Researcher: The target is a putative quinol monooxygenase from Aquipuribacter.

Target sequence: MTDPSTAPAGPSQSVVLVVEFTARPDTVDELRERLLELTRLTRSEDGCLRYDLHTDAHDPLRLVFVEEWATAEAHAAHDRTPWVGSFREHRARLLAEDGLRRLDLARLEP

Starting minibinder: MTIYEKFYKIAEKEAKEVFKKMKNAKLLKIDSIITKQNGINVYNFGVDFSALNKKTGKIEKDRVSILLWKDKKGKIRMMTLLSIEAPNFLN

Computed backbone of the complex, before any changes:
Amino acid sequence: MTDPSTAPAGPSQSVVLVVEFTARPDTVDELRERLLELTRLTRSEDGCLRYDLHTDAHDPLRLVFVEEWATAEAHAAHDRTPWVGSFREHRARLLAEDGLRRLDLARLEP
Amino acid sequence: MTIYEKFYKIAEKEAKEVFKKMKNAKLLKIDSIITKQNGINVYNFGVDFSALNKKTGKIEKDRVSILLWKDKKGKIRMMTLLSIEAPNFLN
């Protein structure tokens, strides 16, 4: 299922993402370094409100982005950057089996 | 007890377990954002703290993020997320 549109949120709604990468033991250091470089590049993009790399307190092989983008359009533009493309060329080699999990979140008001 | 109240207690307990691995840790604030993914509410508890940063020798602030949700099978799932600077606070 592909959703190329920016619906249903209006153009002012932020987009929140949690993206989980699980490395193999022999690749975790390279994965971390590549994700830190991705962080540096991504934080300069228009509409990037948050792009923070974390480690899981209980699994040192798991690295997790928490991202916030001003609009779905800003996130879509990010997804098309050369540095995201470059990272994706390496991704399969660096991850454990089923090592990519993404939560595309809609923000709810209390 | 609501699911929010239950998850808040779990997140607070988890944060305190993380703080036991630090020196002079003090819980400053817990806030939350509820998000949804494929019909599942995901609770993100942000726990602001101060503790000794061993690299700088100073009491400094950082944040632990604790995500909680029930998966499709009803199992409670949790992620405990530390900043990349977190090794500077850990014993």

Modeller: All structures and outcomes here are computed predictions, unverified by measurement.

Researcher: The first step edits the binder's third strand. Does Ser65→Tyr compromise recognition of the target?

Modeller: No, predicted recognition is about the same. Ser65 has no steady partner, whereas tyrosine hydrogen-bonds to the target's Arg50 and lies against His54 and Val66. That brings no clear advantage, so the starting design remains the template, our best so far.

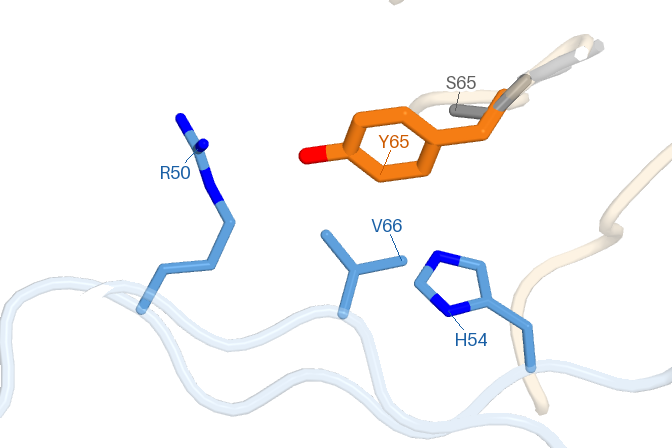
Ser65→Tyr beside Arg50, His54 and Val66, with the old side chain gray, the new one orange and target residues blue. These views use one predicted model apiece and draw its polar contacts as dashes; the text counts only contacts that most of the models share.

Researcher: I need a binder at least as good as the template. Does Glu14→Gln + Ser65→Phe clear that bar?

Modeller: No, it is predicted to fall short. Glu14, in the first helix, hydrogen-bonds to the target's His58, and phenylalanine lacks the hydroxyl tyrosine offers Arg50. Either change could matter, but the variant's placement is uncertain.

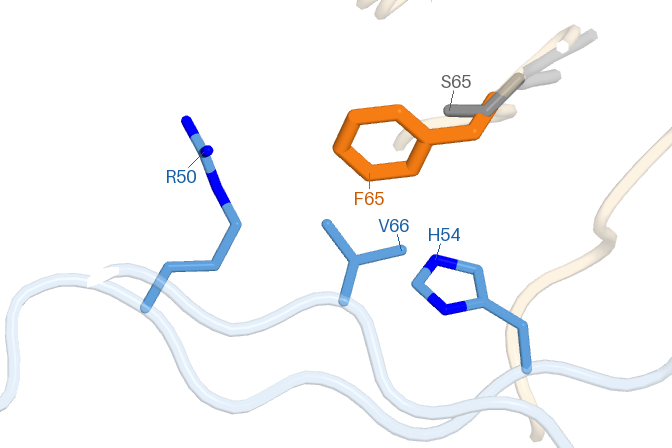
Ser65→Phe with target Arg50, His54 and Val66.

Researcher: Would Leu67→Asp be expected to raise or lower binding?

Modeller: Lower it sharply, most likely. Leu67, on the third strand, rests against the target's Val18. No reliable complex emerges with aspartate, plausibly because a hydrophobic contact is lost.

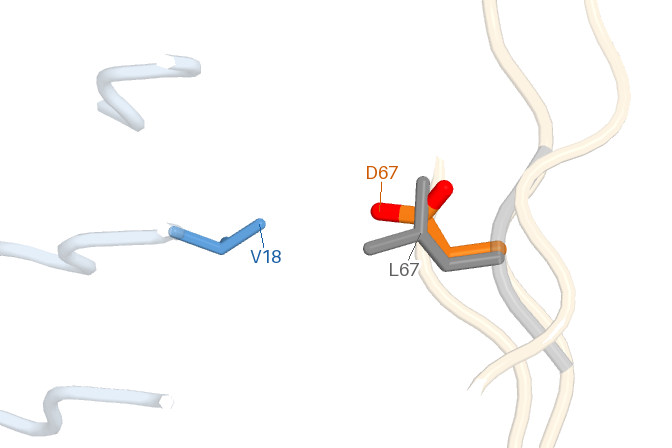
Leu67→Asp overlaid on the template's pose, near target Val18.

Researcher: Does Trp69→Lys, further along that strand, compromise recognition?

Modeller: Yes, severely, in the prediction. Trp69 has no steady target contact, so the contacts don't explain it. The large ring may support the binder's own fold.

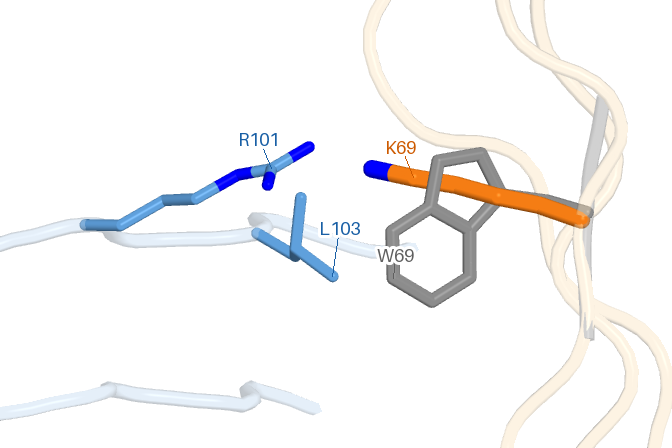
Trp69→Lys overlaid on the template's pose, near target Arg101 and Leu103.

Researcher: Does Glu14→Leu + Thr80→Tyr at least match the template?

Modeller: No, it is computed to fall short, with no dependable pose. Leucine cannot make Glu14's bond to target His58. Thr80, on the fourth strand, touches and backbone-bonds to target Ala57, where tyrosine might be too bulky. The two effects can't be separated.

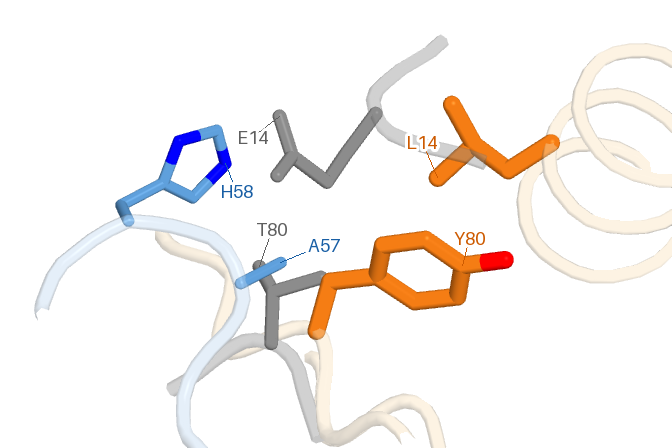
Glu14→Leu + Thr80→Tyr with target Ala57 and His58.

Researcher: Would Leu67→Gly raise or lower binding?

Modeller: The prediction is a steep drop, with the docking left uncertain. Glycine removes the side chain that meets target Val18. Together with aspartate, this suggests the position needs nonpolar bulk, for the interface or the strand itself.

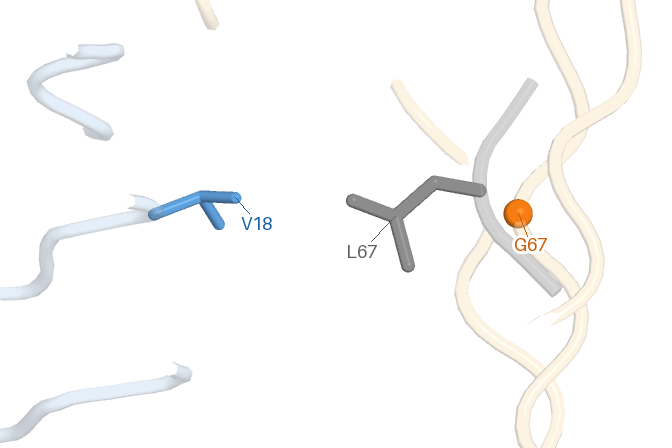
Leu67→Gly near target Val18.

Researcher: Does Glu14→Arg + Ser65→Asp compromise recognition?

Modeller: Yes, predicted recognition suffers greatly, and no pose is trustworthy. Arginine reverses the charge facing target His58, while aspartate puts a charge near target Val66. Every Glu14 replacement has come with another edit, so its share is unknown.

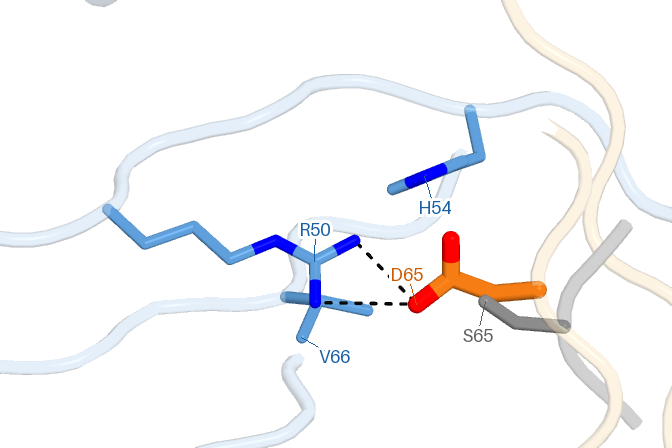
Ser65→Asp with target Arg50, His54 and Val66.

Researcher: Does Val42→Lys, on the second strand, hold up against the template?

Modeller: Yes, it is predicted to surpass it, and becomes the new template. Valine grazes the target's Leu105, whereas lysine grazes Leu103, and binder Met79 gains contact with target Arg62. Such light contacts don't really explain the gain.

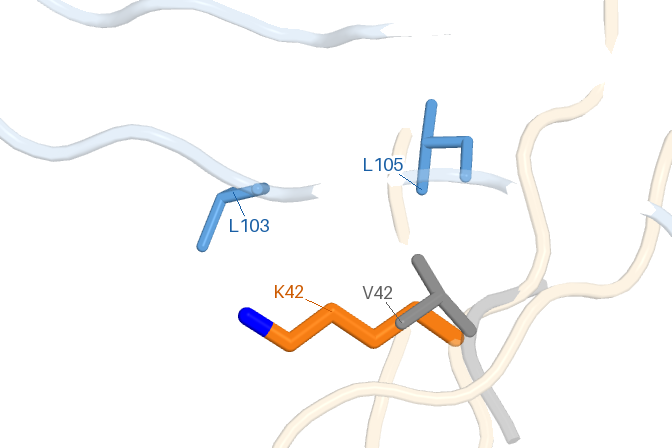
Val42→Lys with target Leu103 and Leu105.

Researcher: Which way would Leu82→Trp move binding?

Modeller: Far down, most likely. Leu82, on the fourth strand, pairs its backbone with target Thr55 and leans on Ala57. Tryptophan gives no convincing arrangement, perhaps because its ring crowds that pairing.

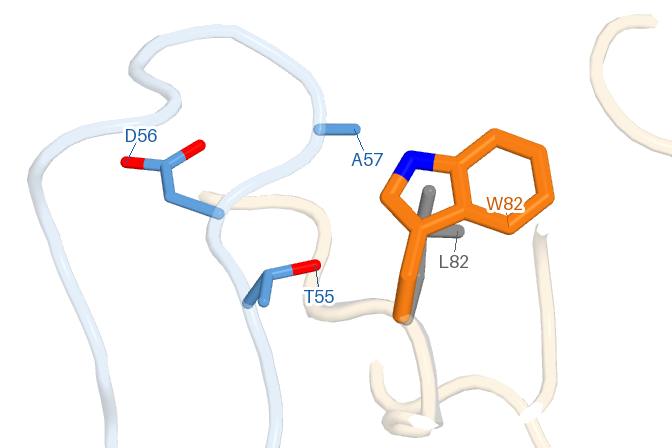
Leu82→Trp with target Thr55, Asp56 and Ala57.

Researcher: Does Asn44→Ser + Leu81→Phe compromise recognition?

Modeller: Yes, heavily, according to the model, which finds no firm placement. Asn44, on the second strand, only brushes target Val66, while Leu81 nestles against target His54 and Val64. Phenylalanine may fit poorly there, but serine could also contribute.

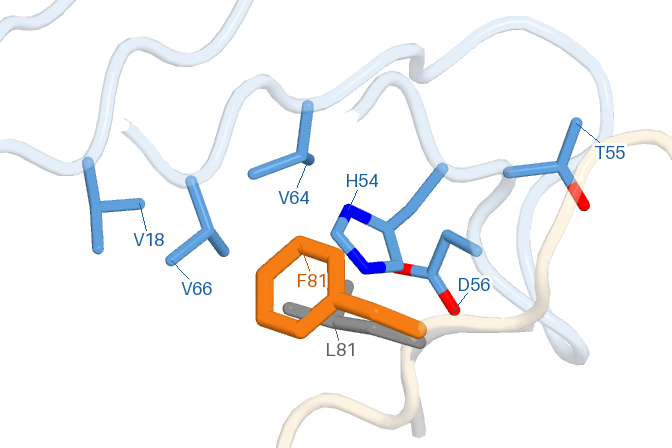
Leu81→Phe overlaid on the template's pose, near target His54, Val64 and Val66.

Researcher: Is Asn44→Val at least as good as the template?

Modeller: Yes, it is predicted to roughly match it. A faint touch on target Val66 becomes a faint touch on Val18, so valine may be too short to add much. The template keeps Asn44.

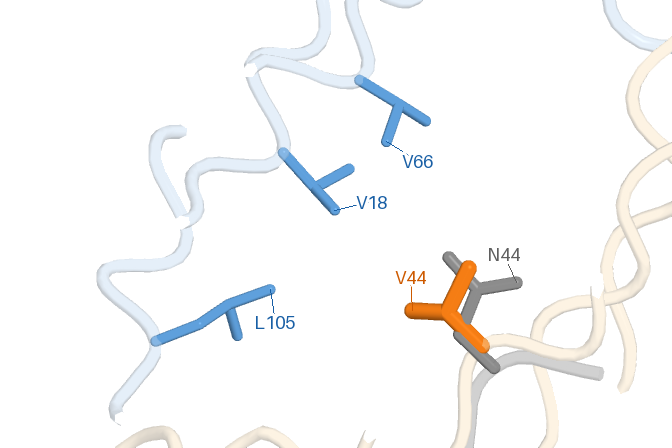
Asn44→Val with target Val18, Val66 and Leu105.

Researcher: Would Leu81→Ile raise or lower binding?

Modeller: Lower it greatly, most likely, leaving the pose unresolved. Isoleucine is leucine's size but branches nearer the backbone. The site at target His54 and Val64 therefore seems sensitive to shape.

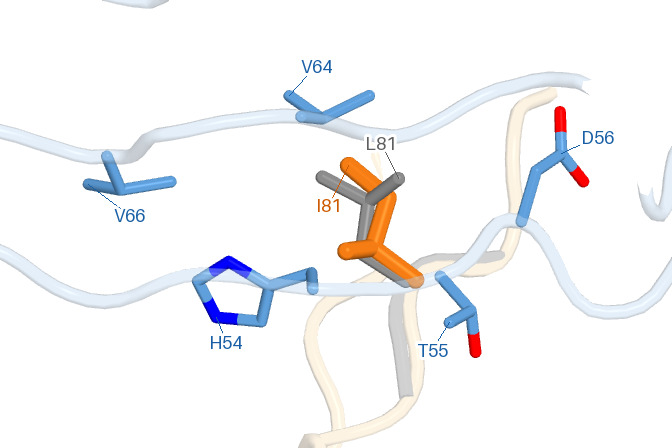
Leu81→Ile overlaid on the template's pose, near target His54 and Val64.

Researcher: Does Asn44→Tyr compromise recognition?

Modeller: No, predicted recognition improves, and this becomes the template. The ring settles against target Val66, which asparagine hardly reaches, probably burying more nonpolar surface. Binder Asp31 gains a salt bridge to target Arg107, and Leu81 reaches target Asp56, although Glu14 loses its bond to His58.

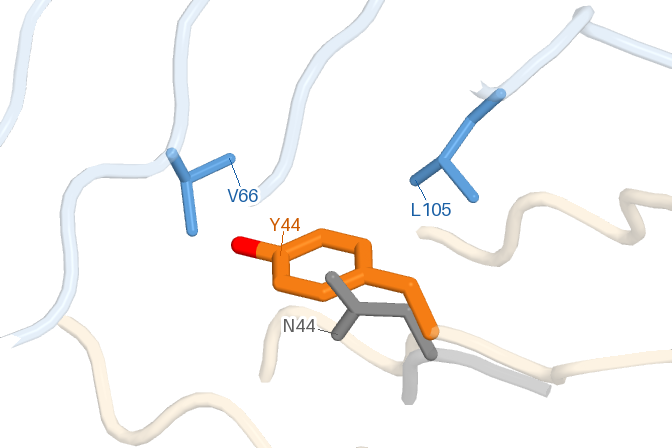
Asn44→Tyr with target Val66 and Leu105.

Researcher: Does Ile34→Val, on the first strand, keep pace with the template?

Modeller: Yes, the two are computed to be about level. Both side chains touch the target's Leu108, so the extra methyl appears dispensable. Ile34 stays.

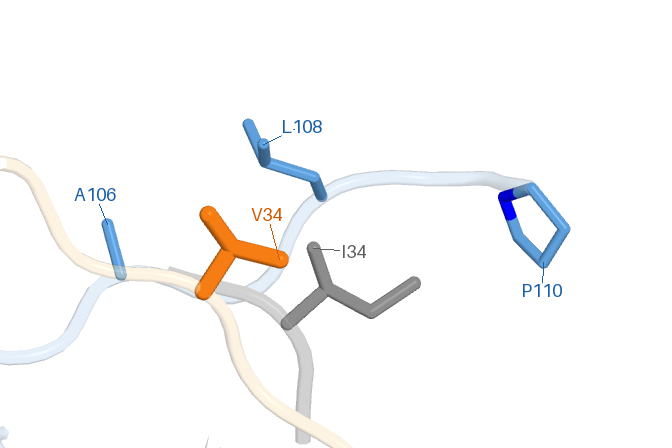
Ile34→Val with target Ala106, Leu108 and Pro110.

Researcher: Would Ile34→Met + Tyr44→Leu raise or lower binding?

Modeller: Raise it, most likely, and both edits enter the template. Methionine keeps the contact with target Leu108, while leucine spans target Val66 and Leu105. The Asp31 salt bridge and Leu81's contact with Asp56 disappear. Wider hydrophobic coverage may compensate, but neither edit is tested alone.

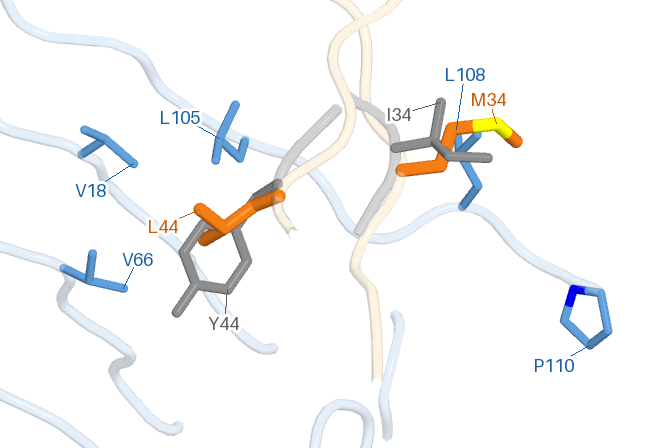
Ile34→Met + Tyr44→Leu with target Val66, Leu105 and Leu108.

Researcher: Does Thr35→Glu, also on the first strand, compromise recognition?

Modeller: No, the model has it improving, so the edit carries forward. Threonine touches target Leu105 and hydrogen-bonds to Ala106's backbone. Glutamate pairs with Ala106 backbone to backbone and touches Leu108.

Binder Met34 moves from Leu108 to Leu105, Lys36 replaces Gln37 against Leu103, and Tyr4 reaches Leu108. With no salt bridge from glutamate, the gain may reflect a resettled strand.

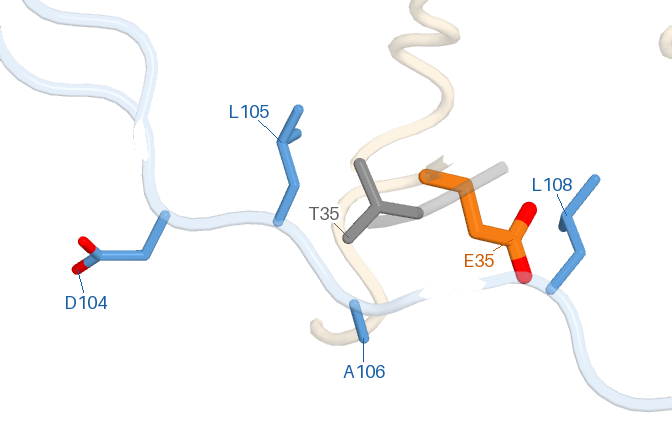
Thr35→Glu with target Leu105, Ala106 and Leu108.

Researcher: Does Ile33→Tyr + Ser65→Tyr equal the template or better?

Modeller: It is predicted to surpass it, and both edits are kept. Ile33 backbone-bonds to target Leu108. Tyr33 instead spreads across target Val16, Leu105, Ala106 and Arg107, while binder Ser32 takes over that bond. Tyr65 bonds to target Arg50 and covers His54, which serine only skims, and Val66.

Asp31 regains its salt bridge, though binder Lys29 nears the like-charged Arg107, and Met34, Lys36 and Leu44 each lose a contact. Tyr65 alone makes little difference in the starting design, which points toward Tyr33, but the pair may cooperate.

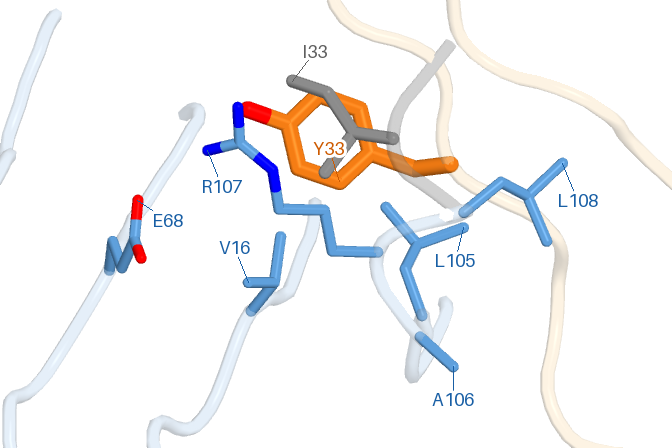
Ile33→Tyr with the old binder overlaid on the new pose, near target Val16, Leu105, Ala106 and Arg107.

Researcher: Which design is best overall?

Modeller: That last one, predicted to be far better than the start, with a confidently modelled interface. It carries Ile33→Tyr + Ile34→Met + Thr35→Glu + Val42→Lys + Asn44→Leu + Ser65→Tyr.

Final sequence: MTIYEKFYKIAEKEAKEVFKKMKNAKLLKIDSYMEKQNGINKYLFGVDFSALNKKTGKIEKDRVYILLWKDKKGKIRMMTLLSIEAPNFLN

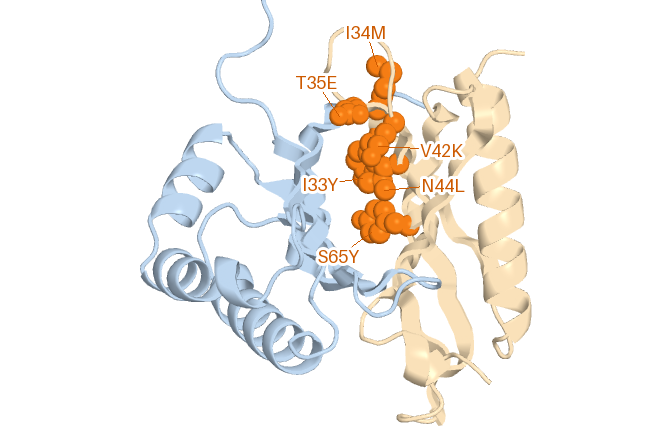
The final complex, with the target pale blue, the binder pale orange and side chains that differ from the start as orange spheres.

Researcher: What does this target want from a binder?

Modeller: The predictions favor backbone pairing along two edges. Binder residues 32, 34 and 36 pair with target Leu108, Ala106 and Asp104, while 80, 82 and 84 pair with Ala57, Thr55 and Leu53.

Between them, they favor nonpolar bulk: leucine at binder position 44 against target Val18 and Leu105, at 67 against Leu103, and at 81 against His54 and Val64. Tyrosines at 33 and 65 are favored as a pair, covering the target's sheet and reaching Arg50. Position 34 accepts several hydrophobic side chains. Asp31 complements target Arg107, and Glu35 and Lys42 help for less clear reasons.

They disfavor aspartate or glycine at binder position 67, isoleucine at 81, tryptophan at 82 and lysine in place of Trp69. Replacing Glu14, or introducing Phe65, Asp65, Tyr80, Ser44 or Phe81, looks risky, though each is seen only in combination.